A minibinder against a Cytophagales GNAT family acetyltransferase

The surface covered by the binder, on a GNAT family acetyltransferase from Cytophagales, consisted of a loop with exposed backbone and a neighboring helix bearing small and branched nonpolar side chains, with charged residues around the rim. Nothing was tested at the bench: all structures and effects on binding were computed.

Target sequence: MKTLLKENIYIETASVQDAELLADLQCKMAWETEEYMLDRNTVLQGLQALFNDVSKGIYYKVTHNEQVIGCMLNTFEWSEWRNGYVLWIQSLYIVPEFRAQGLFKLMYQYLQHKVKADNNLMGIRLYVDKTNVKASQVYKAIGMSDEHYTFFEWLNE

Starting binder, 82 residues: RSASRRVFGRQLNSLLERKEQGEGKLTSDDLREMADELREASLENGGDEDLAMAFEAIAALADNHDEVDIDEVIDLFRAFLQ

The two are predicted to dock like this:
Amino acid sequence: MKTLLKENIYIETASVQDAELLADLQCKMAWETEEYMLDRNTVLQGLQALFNDVSKGIYYKVTHNEQVIGCMLNTFEWSEWRNGYVLWIQSLYIVPEFRAQGLFKLMYQYLQHKVKADNNLMGIRLYVDKTNVKASQVYKAIGMSDEHYTFFEWLNE
Amino acid sequence: RSASRRVFGRQLNSLLERKEQGEGKLTSDDLREMADELREASLENGGDEDLAMAFEAIAALADNHDEVDIDEVIDLFRAFLQ
Repeated sequence: MKTLLKENIYIETASVQDAELLADLQCKMAWETEEYMLDRNTVLQGLQALFNDVSKGIYYKVTHNEQVIGCMLNTFEWSEWRNGYVLWIQSLYIVPEFRAQGLFKLMYQYLQHKVKADNNLMGIRLYVDKTNVKASQVYKAIGMSDEHYTFFEWLNE
Repeated sequence: RSASRRVFGRQLNSLLERKEQGEGKLTSDDLREMADELREASLENGGDEDLAMAFEAIAALADNHDEVDIDEVIDLFRAFLQ
């Protein structure tokens, strides 16, 4: 069930028992990165809905000695051009004391292995705030490309 | 934040001097040494986020390549100084 990333640090799929902790981590991330007060109750409801429907995505938790130190959400994009799904990395957070240890690269490689092992998975995507040039350098360094698309959005309310 | 900019400036200046002396490539060992310095600076500065991200980028380059173009690393530190 859980997979070793490095010494005493594992990644595994999260479950509904993790929902309150994951909501707390997302609120902490939103405040830390954007000074945005995320609505915890809405996030918790969204997590509960996700855990009741695998088509919405798969949430992962990263643990050190059984304590959660990070998380990420994968969502799915159907690509008719590739006849398969592209995985999106979303909601990725690592607590400050476990940063600068290569964990993002290891989590990314974990997903790459899953994609290579599944004939229905065709790639991995993410988006990043265009002003966050530092994170973009990390994504480029691990081998991702930003050459093809610009992200546009309109949100209903 | 000003601590991270000072570290990035020193790293950039060192790379520019090496390039002027004729170095066009950095080896994975060069990159790992730089990554170690970035990790240490991050810890010395309270787990500074910018230094940690620079570490992640440099360490990934070291892991993925035997050598990289020195200009690629110069451009990376310039991006961190924006």

Binder helix 3 lay across the target loop at R99 to G102 and the target helix at K134 to I142, flanked by binder helices 2 and 4. A script chose the mutations, all in the binder, and made each variant from the running best.

The first variant was E49→R, in helix 3. The glutamate had formed a salt bridge with target R99 but also sat near the like charge of target E32. The mutation was predicted to improve binding and entered the running best. The arginine paired with E32, hydrogen-bonded to its backbone and touched target T33, while the backbone of binder G47 gained a hydrogen bond to R99. Relief of the repulsion with E32 probably contributed, a reminder to judge a salt bridge together with its neighbors.

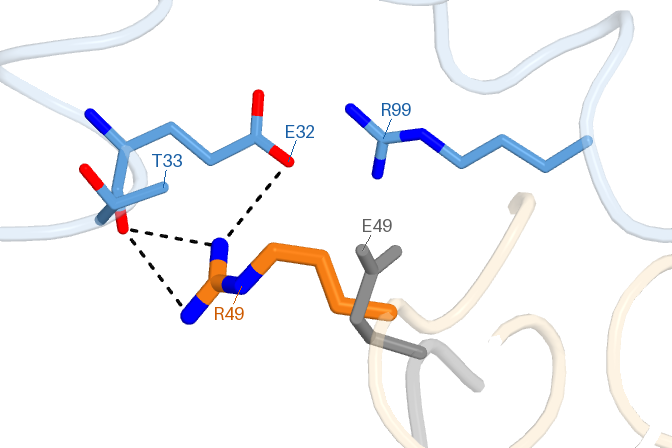
E49→R is shown near target E32, T33 and R99, with the old side chain gray, the new one orange and target residues blue. Only one of the repeated predictions is pictured each time, with dashes for its possible hydrogen bonds; the description keeps to bonds found in a majority of the models.

Next came R49→N + E56→F. R49 had engaged target E32 and T33, and E56 had hydrogen-bonded to the backbone of target G102 while touching V138. Computed binding went down sharply. The binder could not be placed reliably, leaving no new contacts to read. A bulky ring may have fitted poorly against the loop, but the mutations were not separated.

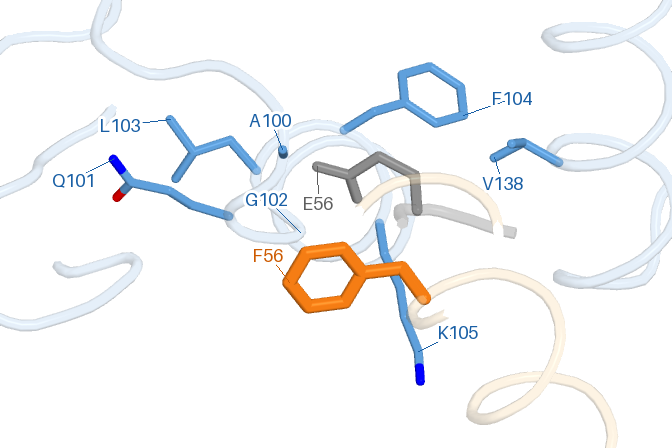
E56→F is shown with target A100 to K105 and V138.

L61→K changed a helix 3 leucine that rested against target A141. This variant was predicted to bind worse. The lysine found no lasting partner, which suggested that a charged side chain was a poor substitute for leucine opposite the alanine's methyl group.

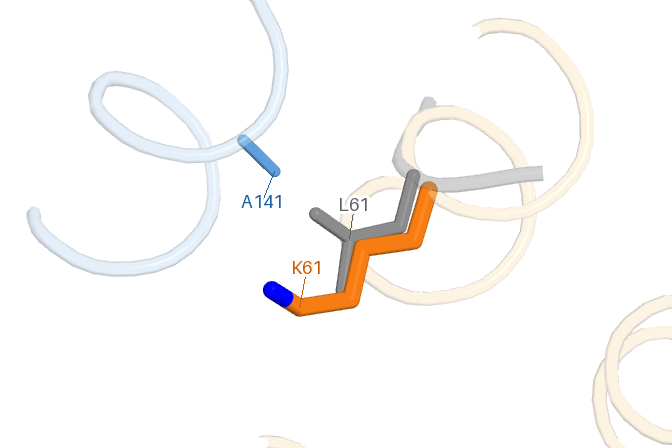
L61→K is shown beside target A141.

In helix 4, L76→Q replaced a leucine that lay against target Q137. The result was far inferior by the score, and no dependable arrangement of the complex emerged. The leucine may have supported the binder's own helix packing as well as the interface, a job for which a polar amide is less suited.

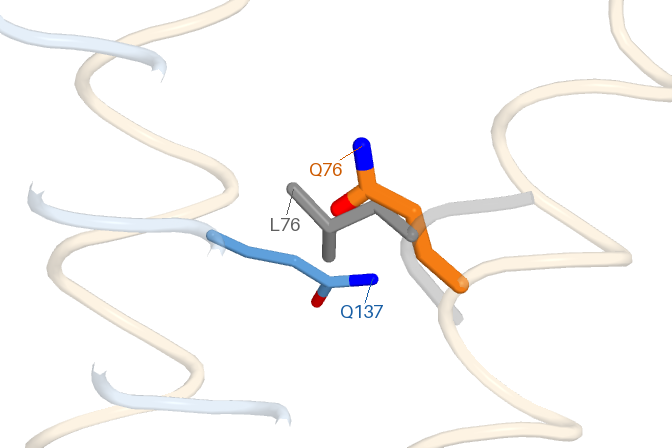
L76→Q is shown beside target Q137.

R49→Y + N64→L altered both ends of helix 3, where R49 had paired with target E32 and N64 had hydrogen-bonded to the backbone of target A141. Computed binding was about unchanged, and the running best stayed. Y49 hydrogen-bonded to target N132 and L64 touched I142. Binder M53 and E56 also reached target F104, and E56 bonded to the Q101 backbone. The new contacts may have offset those lost.

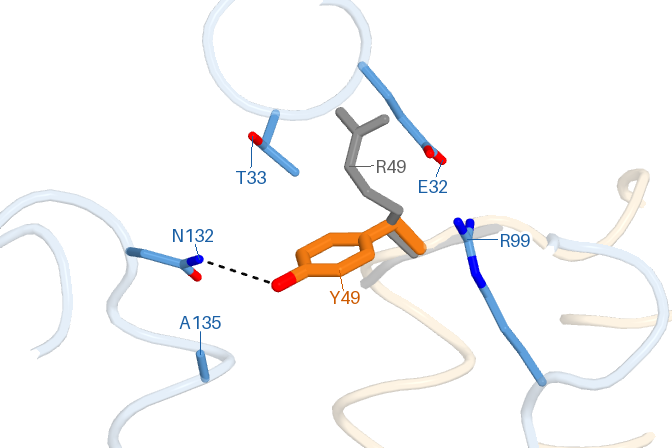
R49→Y is shown among target E32, T33, R99, N132 and A135.

D75→E lengthened a helix 4 side chain that had no stable contact with the target. It was level by the score and was not kept. The glutamate made no stable contact either, and it preserved the charge, so the target probably encountered much the same surface.

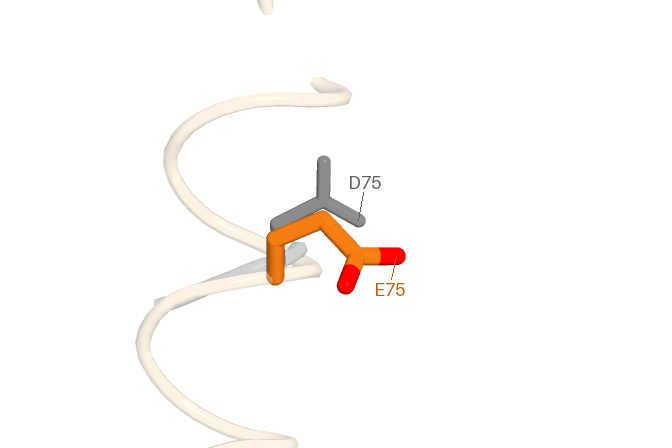
D75→E is shown with no target residue near enough to draw.

R39→Q changed a helix 2 residue that leaned on target A100. The variant was predicted to bind better and became the running best. Glutamine kept that contact and added a hydrogen bond to the A100 backbone. Exposed loop backbone offers polar partners even where side chains offer none, and the shorter, neutral amide seemed well placed to use one.

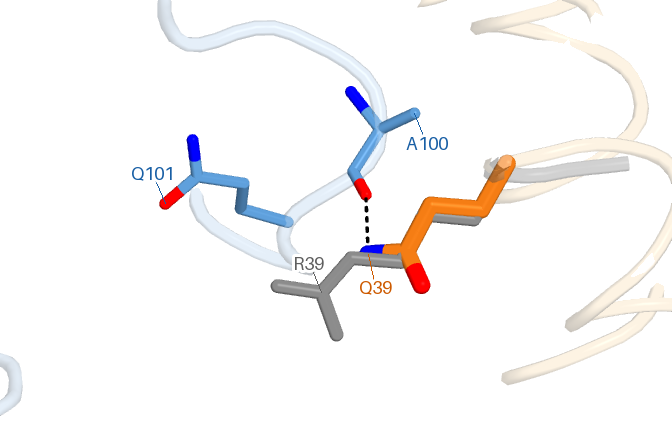
R39→Q is shown next to target A100 and Q101.

R1→S changed the binder's first residue, which had no regular partner on the target. Computed binding held about steady, and the mutation was dropped. Serine likewise made no lasting contact, consistent with a position outside the interface.

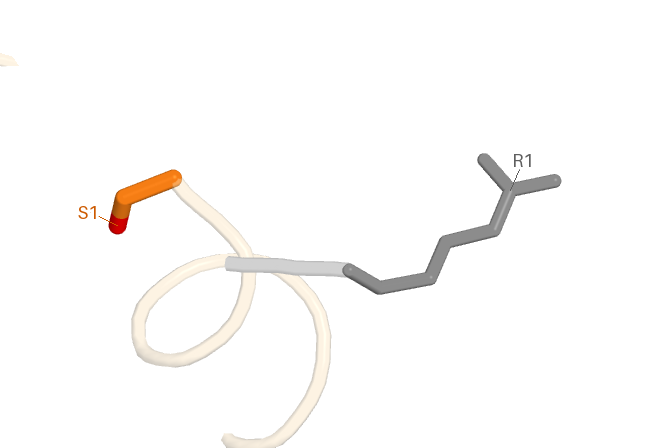
R1→S is shown with the old binder laid onto the new pose and no target residue within drawing range.

Q39→R + F55→M combined a reversion of the residue bonded to target A100 with a change to the helix 3 ring that covered A100 and Q101. The pair was predicted to impair binding greatly. Both new side chains touched A100, but the backbone hydrogen bond and the Q101 contact were gone, and binder E56 left target V138. The reversion presumably gave back the earlier gain, and a flexible methionine may have added to the loss by covering the loop less fully.

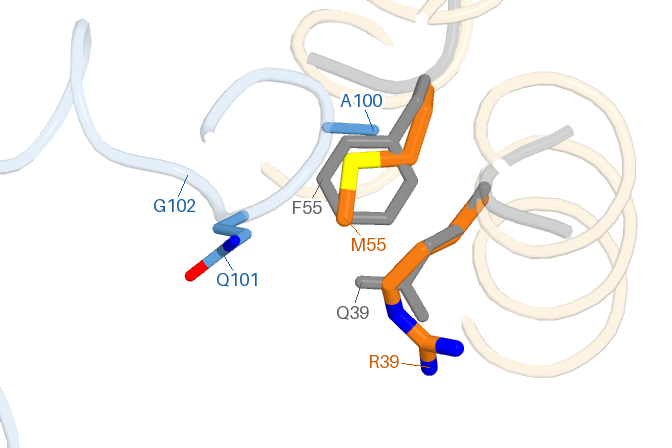
Q39→R and F55→M are shown against target A100, Q101 and G102.

M53→Y + L61→F put aromatic rings where methionine had nestled against target K134, A135 and V138 and leucine had met A141. This variant was inferior by the score. Y53 kept the methionine's partners, whereas F61 made no stable contact. Elsewhere, contacts were traded: binder F8, R49 and A57 gained some, while A60 lost target I142 and A79 lost Q137. The added bulk may have shifted the binder, although neither ring could be blamed alone.

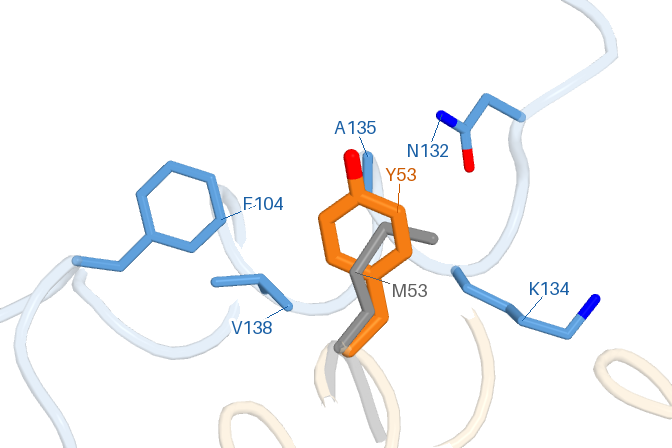
M53→Y is shown with target F104, N132, K134, A135 and V138.

N64→D + A79→D placed acids where asparagine had bonded to the backbone of target A141 and alanine, in helix 4, had touched Q137. Computed binding went down. Yet D64 formed a salt bridge with target K105, D79 touched V133 and hydrogen-bonded to Q137, and the backbone of binder F80 bonded to target K134. These contacts did not explain the loss. One possibility was that stripping water from the carboxylates cost more than the new bonds returned.

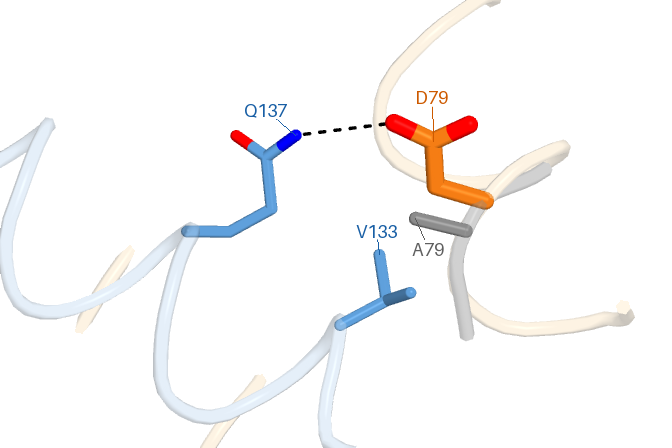
A79→D is shown near target V133 and Q137.

In L43→Q + A59→D, the helix 2 leucine had only grazed target E97 and R99, and the helix 3 alanine had lacked a steady partner. The variant was superior by the score, and both mutations were carried forward. D59 formed a salt bridge with target K105, while Q43 made no lasting contact. The new charge pair was the likelier explanation, but neither mutation was tested alone.

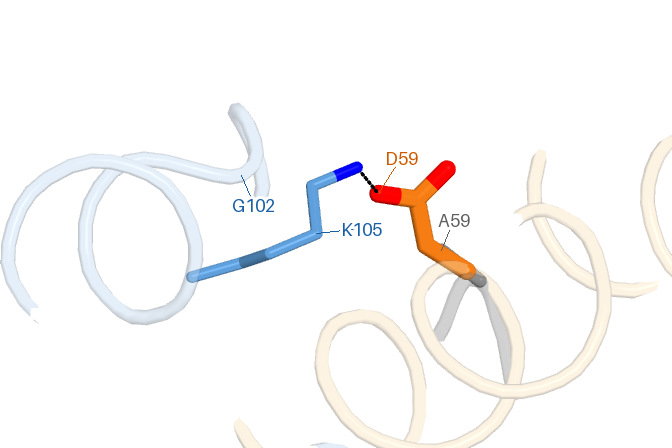
A59→D is shown with target G102 and K105.

F55→S removed the ring that lay over target A100 and Q101. Computed binding fell steeply. Serine only brushed A100, and binder E56 gained a bond to the A100 backbone while losing target V138. This single mutation isolated the importance of F55, most likely as a broad nonpolar cover for the loop.

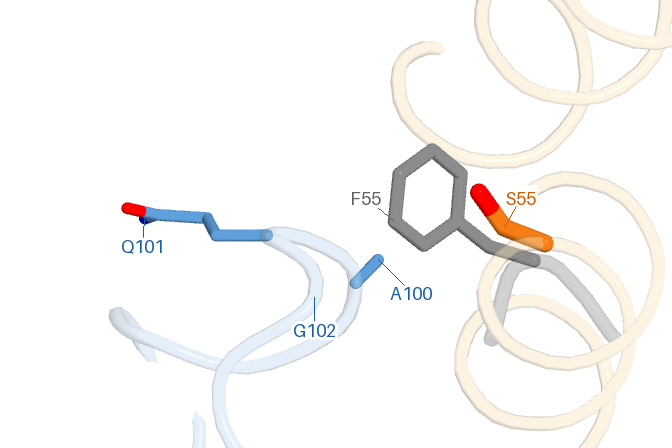
F55→S is shown beside target A100, Q101 and G102.

D50→P + F80→L changed neighbors of target K134: D50 in helix 3 had formed a salt bridge with it, and F80 in helix 4 had pressed against both it and Q137. The variant was predicted to bind far worse. Both replacements still touched K134, but the salt bridge and the ring's contact with Q137 had vanished. Either loss could have mattered, as could proline's constraint on the backbone.

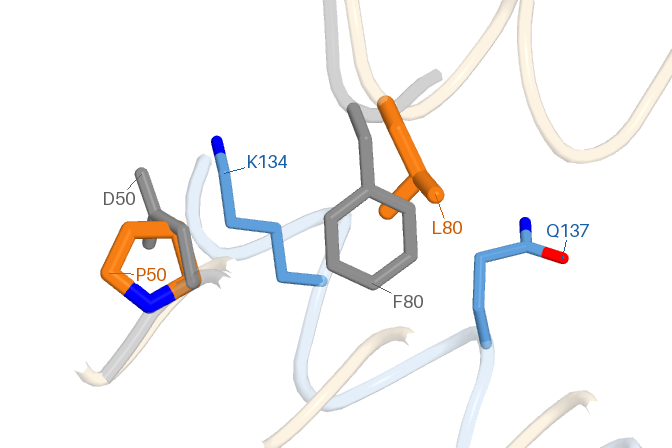
D50→P and F80→L are shown with target K134 and Q137.

M53→E + F55→I replaced the methionine against target K134, A135 and V138 and the ring against A100 and Q101. It was far inferior by the score, with no trustworthy placement of the binder. A charge on a largely nonpolar patch and a smaller, branched side chain over the loop were both plausible causes.

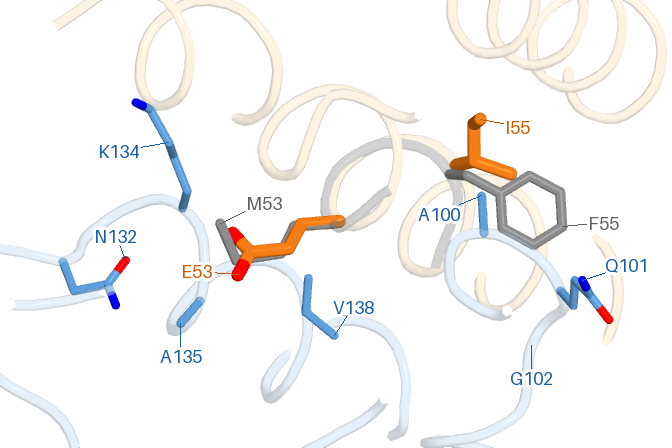
M53→E and F55→I are shown with target A100 to G102, N132, K134, A135 and V138.

F55→L exchanged the ring on target A100 and Q101 for an aliphatic side chain. It was predicted to impair binding severely. Leucine scarcely reached A100, binder Q39 lost its hold on that residue, and binder G47 lost its bond to target R99, although binder A79 gained contact with target V133. Hydrophobicity alone was apparently insufficient. Together with the methionine, serine and isoleucine variants, this pointed to a need for the ring's reach and flat shape.

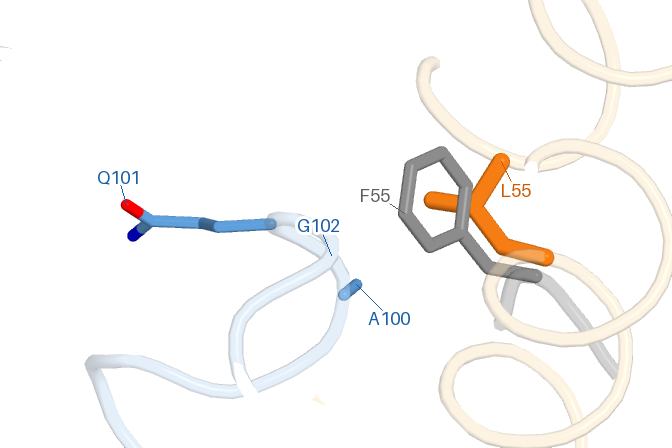
F55→L is shown against target A100, Q101 and G102.

E56→D + D63→T changed the glutamate that touched target V138 and bonded to the G102 backbone, along with an aspartate paired with target K105. Computed binding went up, and the variant became the running best. D56 kept only V138, T63 lay against K105 and hydrogen-bonded to it, and binder D59 now also rested on that lysine. Binder A52 lost target A100, and N64 lost its bond to A141. The contacts alone did not account for the gain, though less crowding of negative charge on helix 3 may have helped.

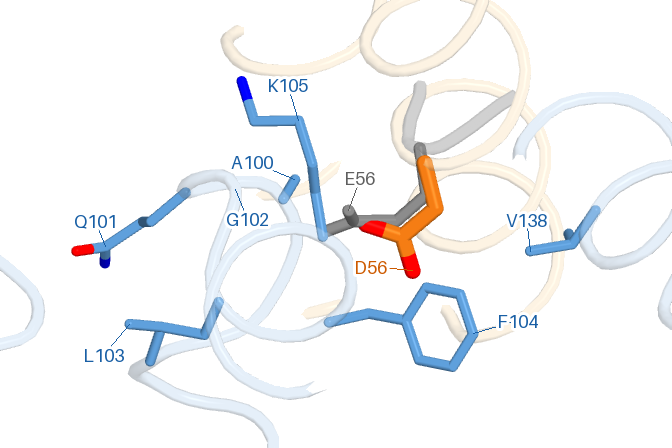
E56→D is shown alongside target A100 to K105 and V138.

D56→E + D59→R lengthened the acid against target V138 and reversed the charge paired with target K105. The variant was predicted to bind much worse. E56 regained the G102 backbone bond, but R59 found no stable partner and binder T63 lost its hydrogen bond to K105. Binder A52 returned to target A100, and N64 bonded to K105 and A141, without making up the difference. Putting a positive charge beside the lysine was a likely cause, though it was not isolated.

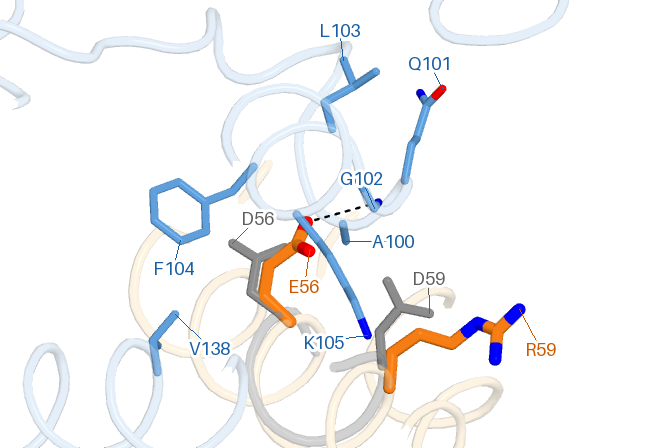
D56→E and D59→R are shown with target A100 to K105 and V138.

D75→E was tried again on the updated running best, where the aspartate still lacked a steady target contact. Predicted binding was essentially the same, and the mutation was not retained. The glutamate again found no partner, as expected of a position outside the interface.

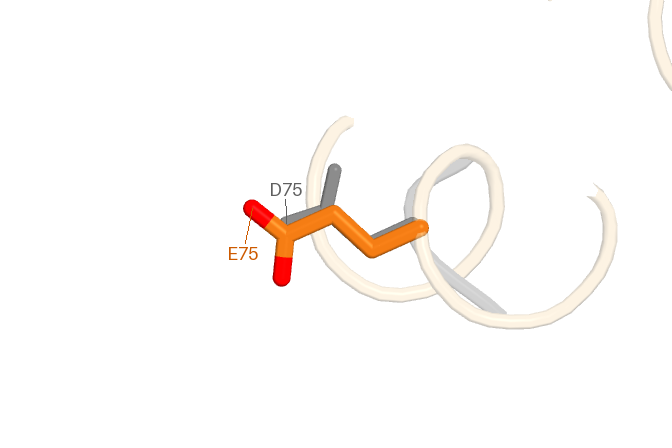
D75→E is shown without target residues, none being close enough to draw.

The best design overall carried R39→Q + L43→Q + E49→R + E56→D + A59→D + D63→T. It was predicted to bind far better than the start, and its interface was modelled with confidence.

Final binder: RSASRRVFGRQLNSLLERKEQGEGKLTSDDLREMADELQEASQENGGDRDLAMAFDAIDALATNHDEVDIDEVIDLFRAFLQ

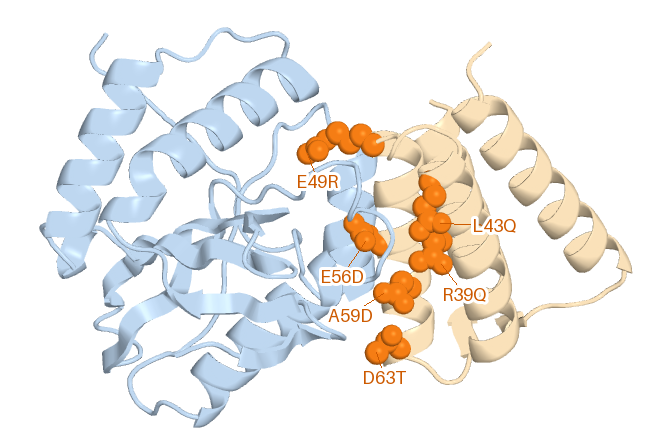
The whole final complex is shown with the target pale blue, the binder pale orange and the side chains that differ from the start as orange spheres.

The predictions favored a closely fitted nonpolar center. The clearest preference was for binder F55 over target A100 to G102, since every variant that replaced it fared far worse. Leucine was preferred to lysine at binder position 61, against target A141, and to glutamine at 76, against Q137. Binder M53 on target K134, A135 and V138, and D50 and F80 around K134, also appeared worth keeping, though that evidence came from paired mutations.

Around this center, the predictions favored polar side chains matched to their surroundings: glutamine at binder position 39 for the target A100 backbone, and arginine over glutamate at 49 near target E32, where tyrosine was also tolerated in one pairing. Paired mutations supported a short acid at 56, and aspartate at 59 with threonine at 63 facing target K105. The changes to avoid, by these predictions, were loss of the ring at 55, polar or charged replacements for the leucines at 61 and 76, added bulk at 53 and 61 together, acids at 64 and 79 together, and probably a positive charge at 59.